Nanobody mutations against a PilZ domain protein

The target is a bacterial PilZ domain protein, and the binder is a nanobody.

Target sequence: MVEKRKTGRSKKRLSLRFGTDTPSRLAFTEDVSPRGLFIKTTNLCPPGTLIQIELELPDSEPVFLEGMVRWSKKVPPQVIHLVRKSGMGIKITQFIAGEERYRRFIDELRRTP

Starting nanobody, numbered sequentially along the chain: DVQLVESGGGLVQPGGSLRLSCAASGDILSSYDMGWYRQAPGKQRELVATIFHRGNTWYADSVKGRFTISRDNAKNTVYLQMNSLRPEDTAVYYCNADEAKGPPGEEEYWGQGTLVTVSS

Predicted complex (target, then binder):
Amino acid sequence: MVEKRKTGRSKKRLSLRFGTDTPSRLAFTEDVSPRGLFIKTTNLCPPGTLIQIELELPDSEPVFLEGMVRWSKKVPPQVIHLVRKSGMGIKITQFIAGEERYRRFIDELRRTP
Amino acid sequence: DVQLVESGGGLVQPGGSLRLSCAASGDILSSYDMGWYRQAPGKQRELVATIFHRGNTWYADSVKGRFTISRDNAKNTVYLQMNSLRPEDTAVYYCNADEAKGPPGEEEYWGQGTLVTVSS
Repeated sequence: MVEKRKTGRSKKRLSLRFGTDTPSRLAFTEDVSPRGLFIKTTNLCPPGTLIQIELELPDSEPVFLEGMVRWSKKVPPQVIHLVRKSGMGIKITQFIAGEERYRRFIDELRRTP
Repeated sequence: DVQLVESGGGLVQPGGSLRLSCAASGDILSSYDMGWYRQAPGKQRELVATIFHRGNTWYADSVKGRFTISRDNAKNTVYLQMNSLRPEDTAVYYCNADEAKGPPGEEEYWGQGTLVTVSS
């Protein structure tokens, strides 16, 4: 049996909007991967929530996708030096538009050390 | 490390059923989202179903109502019950374990895949 572990995370700050009905709340990514995003925000949704995301890419049309909140974390001011960020880990469940642009963008990030 | 072993694939007629199994080494179901992806020839691998570490599930629209993902924590095994199979379900099916605390894809494992062929 062959097990593969992929290191797919890339640190990249991208602008986005998200919401449960329409993508209205502004936020930024901290990390991106082929199958998910970490969204830095204090506007947290509970785990299990499906959200709609309009993700801005540099020099191209936005990507529209649906994701499910896997976890959300709020960092109190007293521990900010121990835990670096509040936000939500998002698993991409489907692409509405722009899947090829997203995959190409992620591939380019992974080629650039 | 985690190892995933899929089984249960095969040849089946349209309208038939198969049950795929994914046995995991180690106690991972509480810390990993488990999922099934599939890849048909010439297509990209797509998420079919996932059961999140908290127990909630998600299904692609193309399989909703026909496929059911479930898990048995005592056996450390995840299942995909596939009913009312169609030729367009033909693909290699891959089990995936995706560590739940980080961004998806940062720490994940894949099985070897099991072939499902739906044909007369």

Every structure and outcome below was computed by a structure prediction model, and none has been tested at the bench.

Trial 1 combined D98W and A100L, two mutations in CDR3. The parent, meaning the running best that each trial starts from and is compared with, was the starting design, and the double mutant was less likely to bind, by the model. In the parent, D98 formed salt bridges with the target's R70 and K91, two basic residues on neighboring strands, while the backbone of A100 hydrogen-bonded to the target's W71. With both mutations in place the model could not settle on a reliable placement, so there are no new contacts to read. Tryptophan carries no charge to offer R70 and K91, which probably hurt, but the trial doesn't separate it from the leucine. The parent stayed as it was.

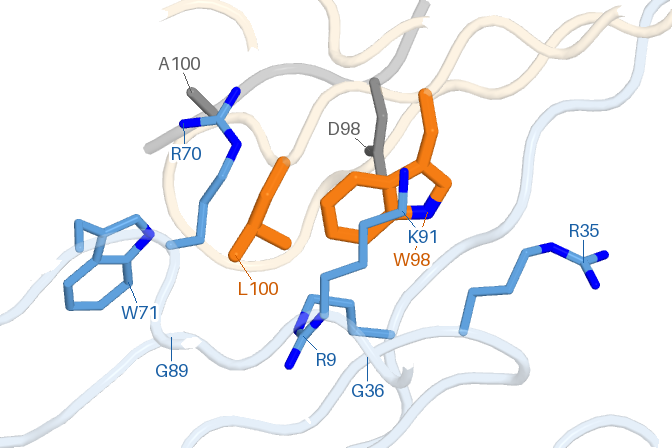
D98W and A100L, with the old side chains in gray, the new ones in orange and target residues including R70, W71 and K91 in blue. Only one of the repeated predictions is pictured each time, with dashes for its possible hydrogen bonds; the text counts only contacts that most of the models share.

Trial 2 paired K101F with E107P, also in CDR3. The predicted effect was strongly negative. Neither residue had done much in the parent: K101 only grazed the target's W71, and E107 had no lasting contact with the target. An aromatic ring at 101 might have been expected to suit W71, yet the model gave no dependable pose. The parent's contacts don't explain so large a drop. Proline does restrict a backbone, and that may have disturbed the loop, but the two mutations were never tested apart. The parent was kept.

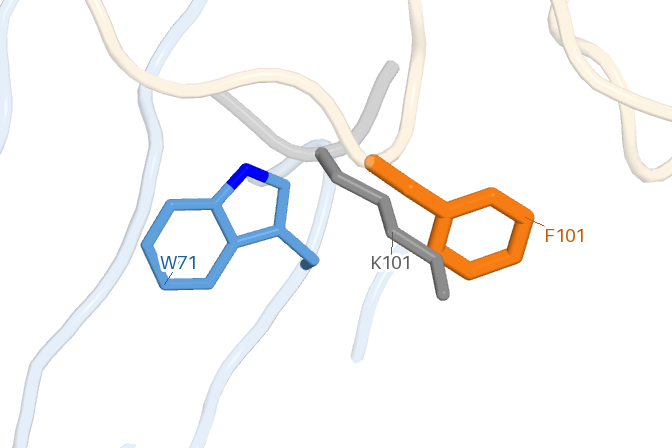
K101F beside the target's W71, with the variant laid onto the earlier design's pose.

Trial 3 made a single mutation, D98N. It came out as a much poorer predicted binder. Asparagine is nearly the same size as aspartate but has no negative charge, so it could not keep the salt bridges that D98 made with the target's R70 and K91. The model no longer placed the binder with any certainty. Because nothing else changed, the loss can be assigned to this position, and the missing charge is the likeliest reason. The design was dropped.

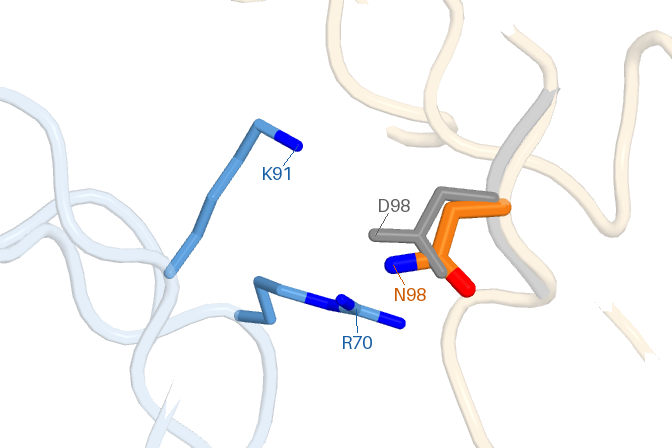
D98N near the target's R70 and K91, with the variant laid onto the earlier design's pose.

Trial 4 joined F52S in CDR2 to E107D in CDR3. By the model, this pair was far less likely to bind. In the parent, the F52 ring lay against the target's M68, R70 and K91, covering the methionine and the carbon chains of the two basic residues. Serine is small and polar and could not fill that space. E107 had no steady partner to lose, so the serine is the more likely culprit, though the pairing leaves this unproven. No trustworthy pose came back, and the parent remained.

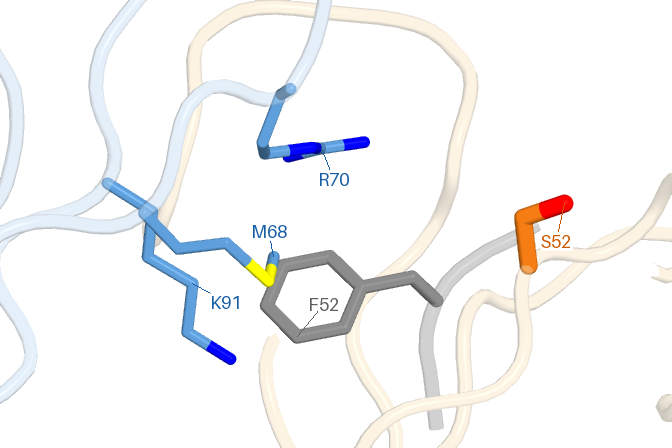
F52S beside the target's M68, R70 and K91.

Trial 5 brought P103R and E107L together in CDR3. The pair was a better predicted binder and became the new parent. P103 had touched only the target's R9. In its place, R103 reached R9, D31, F38 and W71 and formed salt bridges with E30 and D31, while L107 rested against the target's K6. An arginine beside two acidic residues is a natural match, and that probably helped, but the share due to L107 is unknown. There were costs as well: E106 lost its salt bridge with R9, and T50 its contact with K91.

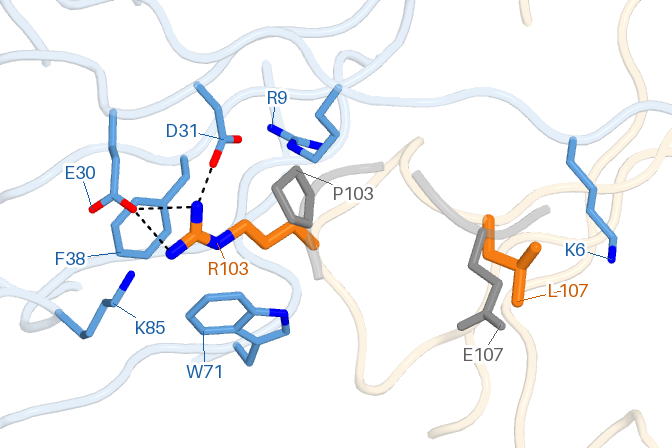
P103R and E107L, with target residues including K6, R9, E30, D31, F38 and W71.

Trial 6 tested R54N in CDR2. The predicted effect was negative. In the parent, R54 lay against the target's P47, a loop residue at the edge of the interface. Asparagine is shorter and found no lasting contact there. D1, at the binder's N-terminus, also lost its touch on the target's K4. The likely reason is simple reach: the long arginine could cover the proline and the asparagine could not. R54 was retained.

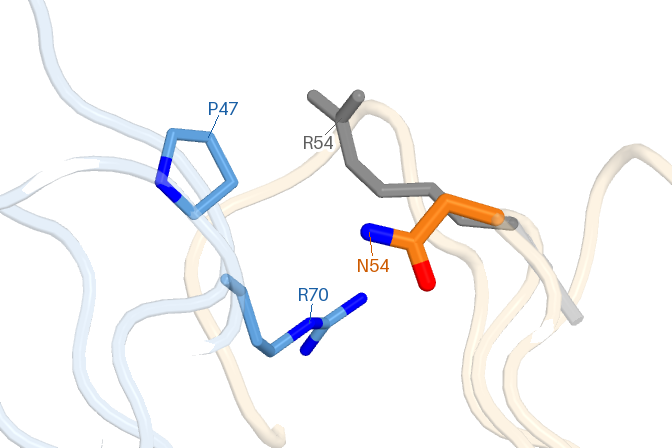
R54N near the target's P47 and R70.

Trial 7 changed two CDR2 residues at once, F52T and W58L. The result was a far poorer predicted binder. F52 had been covering the target's M68 and K91, and W58 had been lying over L50, M68 and T93 while hydrogen-bonding to E66. Leucine is greasy but has no hydrogen-bonding group in its side chain, and threonine is much smaller than phenylalanine. Thinning out both neighbors probably left this patch poorly filled. The model offered no pose worth trusting, and it can't be said which mutation did more harm. Both original residues stayed.

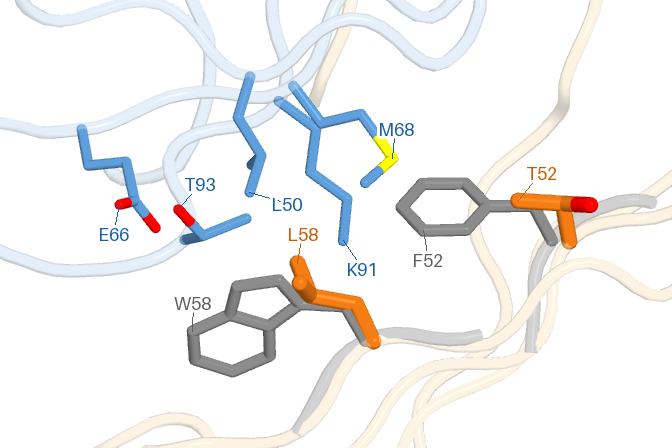
F52T and W58L near the target's L50, E66, M68, K91 and T93, with the variant laid onto the earlier design's pose.

Trial 8 combined T50V and R54L, again in CDR2. The model saw essentially no difference from the parent. V50 sat more firmly against the target's K91 than T50 had, and L54 kept the contact with P47. On the other side, R103 lost its contact with D31. Leucine can evidently stand in for arginine against P47 in the model, which suggests that contact here depends on side-chain bulk more than charge. With no gain, the parent was unchanged.

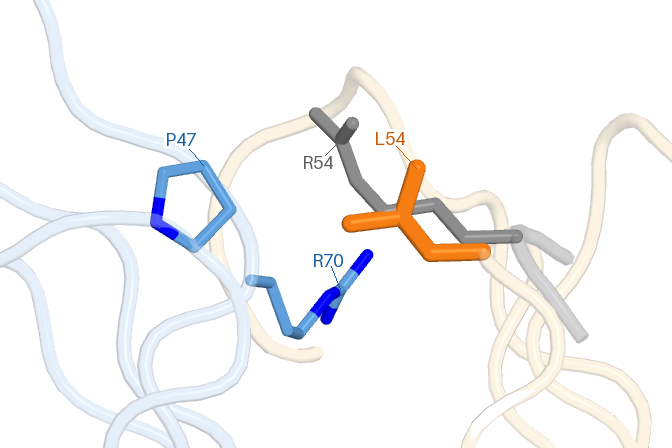
R54L near the target's P47 and R70.

Trial 9 put F52L in CDR2 together with G102I in CDR3. This design was more likely to bind, by the model, and both mutations were carried forward. L52 still covered M68 and now touched R70 instead of K91. I102 gave up the backbone hydrogen bond that G102 had made to W71 and instead lay against F38, W71 and K73. Around them, L47 and T50 gained contact with K91 and N56 with G48, while Q44 lost its contacts with E100 and R103, and D98 its salt bridge with K91. Added nonpolar contact may account for the gain, but the pair can't be divided on this evidence.

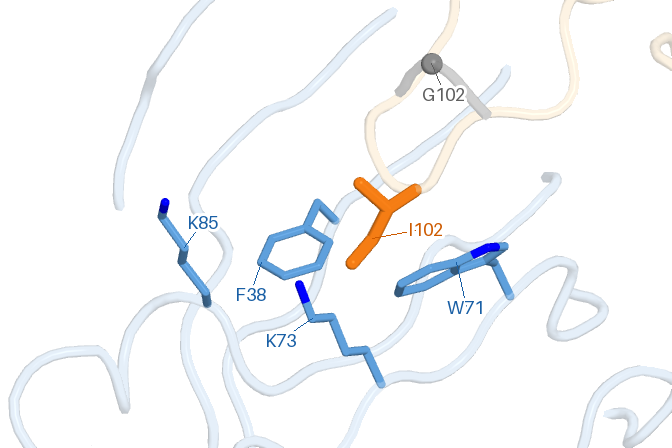
G102I near the target's F38, W71, K73 and K85, with the old binder laid onto the new pose.

Trial 10 paired T50S in CDR2 with P104L in CDR3. The predicted effect was strongly negative. L104 kept much of what P104 had touched, including the target's R9, D31, G36 and L37, and added V32 and F38. S50, however, only brushed M68 and no longer held K91. The whole binder also shifted: Y37 came away from R35, L47 from K91, and L52 moved from M68 to P47. The contacts of residue 104 alone would not have foretold this result, and neither mutation can be singled out. The parent stood.

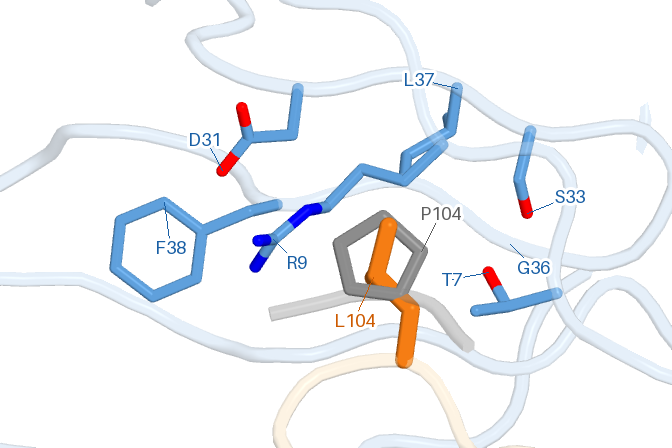
P104L among target residues including R9, D31, G36, L37 and F38.

Trial 11 revisited position 102 with I102S. It was a better predicted binder and became the parent. The isoleucine's contacts with F38, W71 and K73 disappeared, and the backbone of residue 102 hydrogen-bonded to W71 again, as it had with glycine. D98 also moved its salt bridge from R70 to K91, while still touching R70, and Q44 regained R103. A small side chain probably lets the loop backbone sit close to W71, and here that seems to have been worth more than the greasy contacts it replaced.

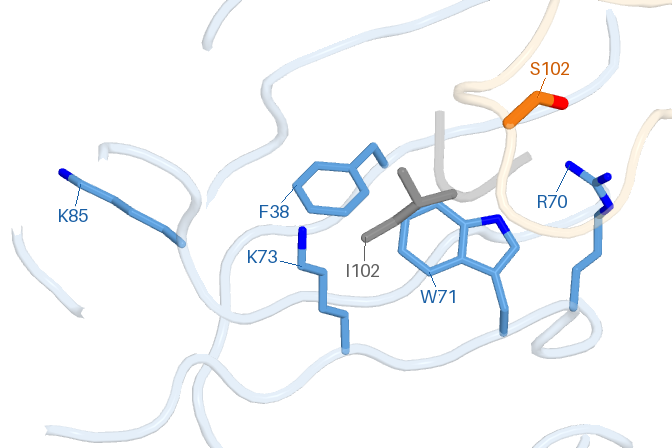
I102S near the target's F38, R70, W71, K73 and K85.

Trial 12 joined L52Q in CDR2 to D98V in CDR3. By the model, the design was much less likely to bind. In the parent, L52 covered P47, M68 and R70, and D98 paired with K91. Glutamine put a polar group into the nonpolar site, and valine removed the negative charge facing the basic pair. Either change could plausibly have done the damage, and no firm pose was left to examine. Both were discarded.

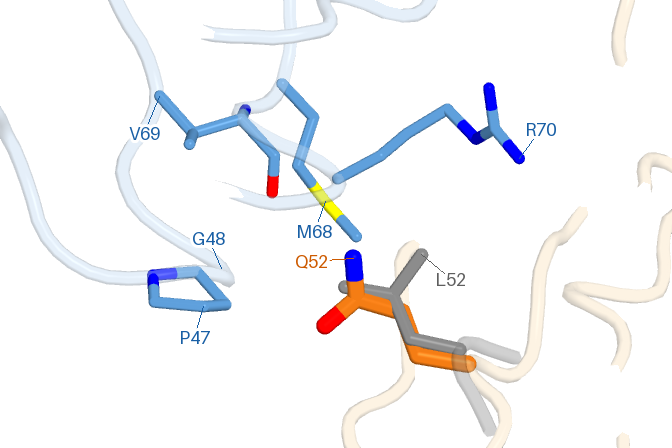
L52Q near the target's P47, G48, M68, V69 and R70, with the variant laid onto the earlier design's pose.

Trial 13 was T50G alone, in CDR2. It proved a far poorer predicted binder. T50 had a single modest contact, with the target's K91, and glycine has no side chain to make it. Losing one small contact seems too little to explain so large a fall. Glycine also makes a backbone more flexible, which may have loosened CDR2, but the contacts can't confirm that. T50 was kept.

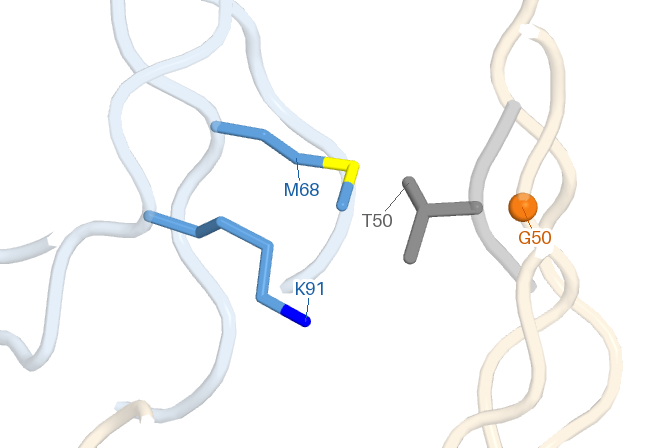
T50G near the target's M68 and K91.

Trial 14 tried S102M in CDR3. The predicted effect was negative. M102 touched the target's F38, W71 and K73, the same three residues that I102 had reached, and the backbone hydrogen bond to W71 from residue 102 was lost. The backbone of A100 made one to W71 instead, and D98 swung its salt bridge from K91 back to R70. As with isoleucine, bulk at 102 seems to have displaced a more useful backbone contact. Serine remained.

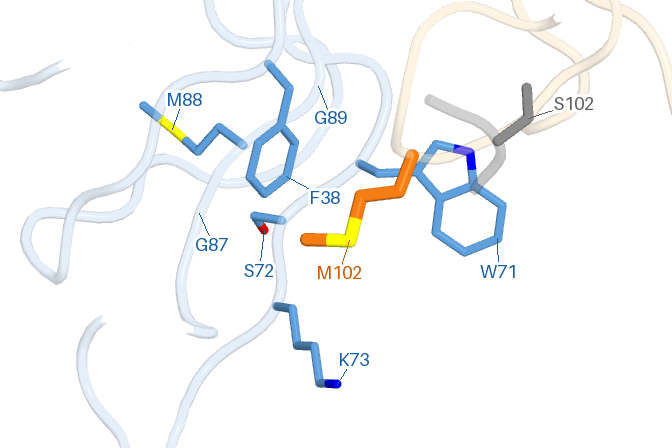
S102M near target residues including F38, W71 and K73.

Trial 15 combined K101V and R103H, both in CDR3. The model rated the pair less likely to bind. The parent's R103 touched R9, D31, F38 and W71 and held salt bridges with E30 and D31, despite sitting near the like-charged R9 and R84. H103 merely skimmed R9. V101 also had a weaker hold on W71 than K101, and S102 lost its backbone hydrogen bond there. Histidine is shorter than arginine and often uncharged, so losing the acidic partners is a likely cause, though K101V may have contributed. The parent was left alone.

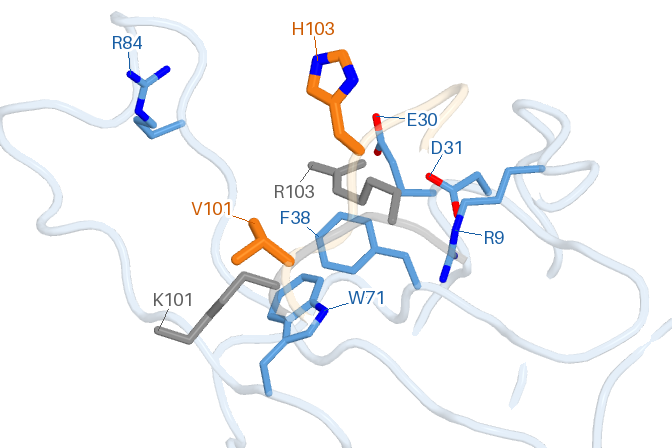
K101V and R103H, with target residues including R9, E30, D31, F38 and W71.

Trial 16 placed a negative charge in CDR2 with L52E. The outcome was a much poorer predicted binder. L52 had covered the target's P47, M68 and R70. A glutamate could in principle have paired with R70, but the model found no settled pose for it. The cost of placing a charge against P47 and M68 probably outweighed any such attraction. L52 stayed.

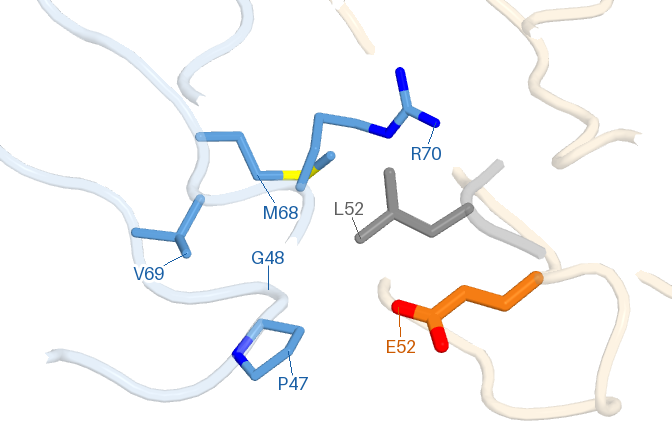
L52E near the target's P47, G48, M68, V69 and R70.

Trial 17 used the shorter acid at the same place, L52D. Again the predicted effect was strongly negative. Aspartate has the same charge as glutamate and even less carbon to cover M68 and P47, and again no credible pose emerged. With both acids failing as single mutations, the site itself appears to reject a negative charge, whatever the side chain's length. The parent did not change.

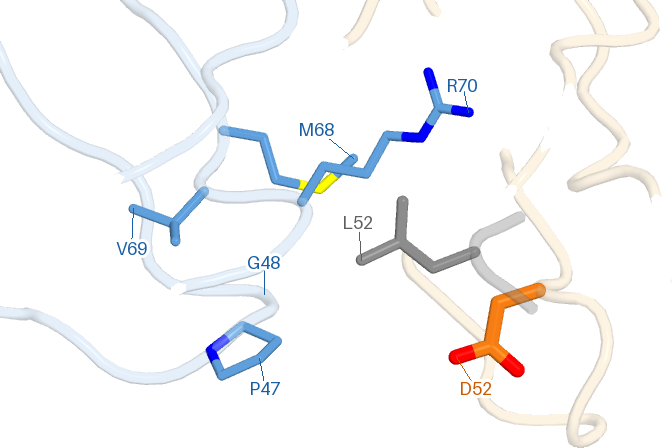
L52D near the target's P47, G48, M68, V69 and R70.

Trial 18 was D98E in CDR3, which kept the charge and lengthened the side chain. It was more likely to bind, by the model, and the mutation was accepted. D98 had touched R70 and formed its salt bridge with K91. E98 still touched R70 and now formed the salt bridge with it. The backbones of A100 and S102 gained hydrogen bonds to R70, and G105 gained one with the target's G8, while W58 lost its contact with M68. The extra length may let the acid meet R70 while the loop settles closer.

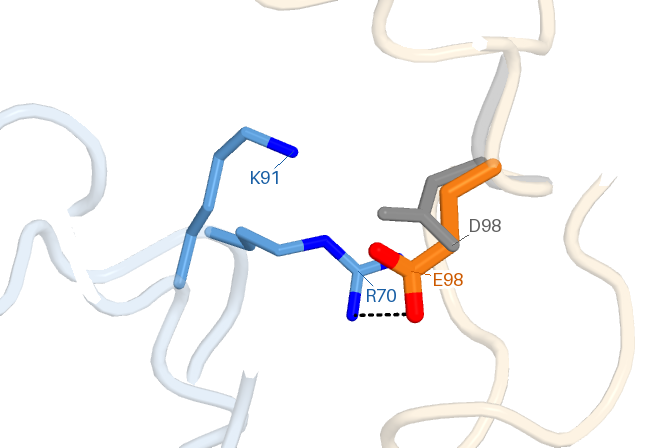
D98E near the target's R70 and K91.

The best design overall was the one from trial 18. It carries F52L, D98E, G102S, P103R and E107L relative to the start, and the model rated it far more likely to bind than the starting nanobody, with a confident predicted interface.

Final nanobody: DVQLVESGGGLVQPGGSLRLSCAASGDILSSYDMGWYRQAPGKQRELVATILHRGNTWYADSVKGRFTISRDNAKNTVYLQMNSLRPEDTAVYYCNAEEAKSRPGELEYWGQGTLVTVSS

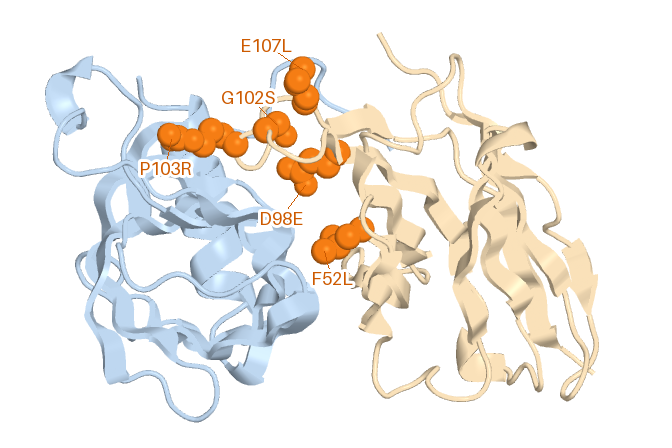
The whole final complex, with the target in pale blue, the binder in pale orange and the side chains that differ from the start as orange spheres.

For this target, the predictions favor a binder that answers the basic pair R70 and K91 with an acid at position 98. Removing that charge failed on its own as asparagine and in pairs as tryptophan or valine, while glutamate improved on aspartate. They also favor a nonpolar side chain at 52, over M68 and its neighbors. Phenylalanine and leucine both served there, glutamate and aspartate each failed alone, and serine, threonine and glutamine appeared only in failing pairs.

At 102, a small residue that leaves the backbone free to bond with the target is the better choice: serine was preferred to isoleucine and to methionine. At 103, arginine suits the acidic E30 and D31, though it arrived with E107L and its replacement by histidine came with K101V, so its own worth is not isolated. L107 touches nothing steadily in the final interface, and its value is open.

In CDR2, position 54 needs a side chain long enough to cover P47, as arginine and leucine did and asparagine did not. Threonine at 50 is best kept. Glycine there was strongly disfavored, serine failed only alongside P104L, and valine was tolerated alongside R54L. W58, which touches L50 and T93 and hydrogen-bonds to E66, and P104, set among D31, G36, L37 and F38, were changed only in failing pairs, so leaving them alone is the cautious choice. Above all, the predictions advise against uncharged residues at 98 and polar or charged ones at 52.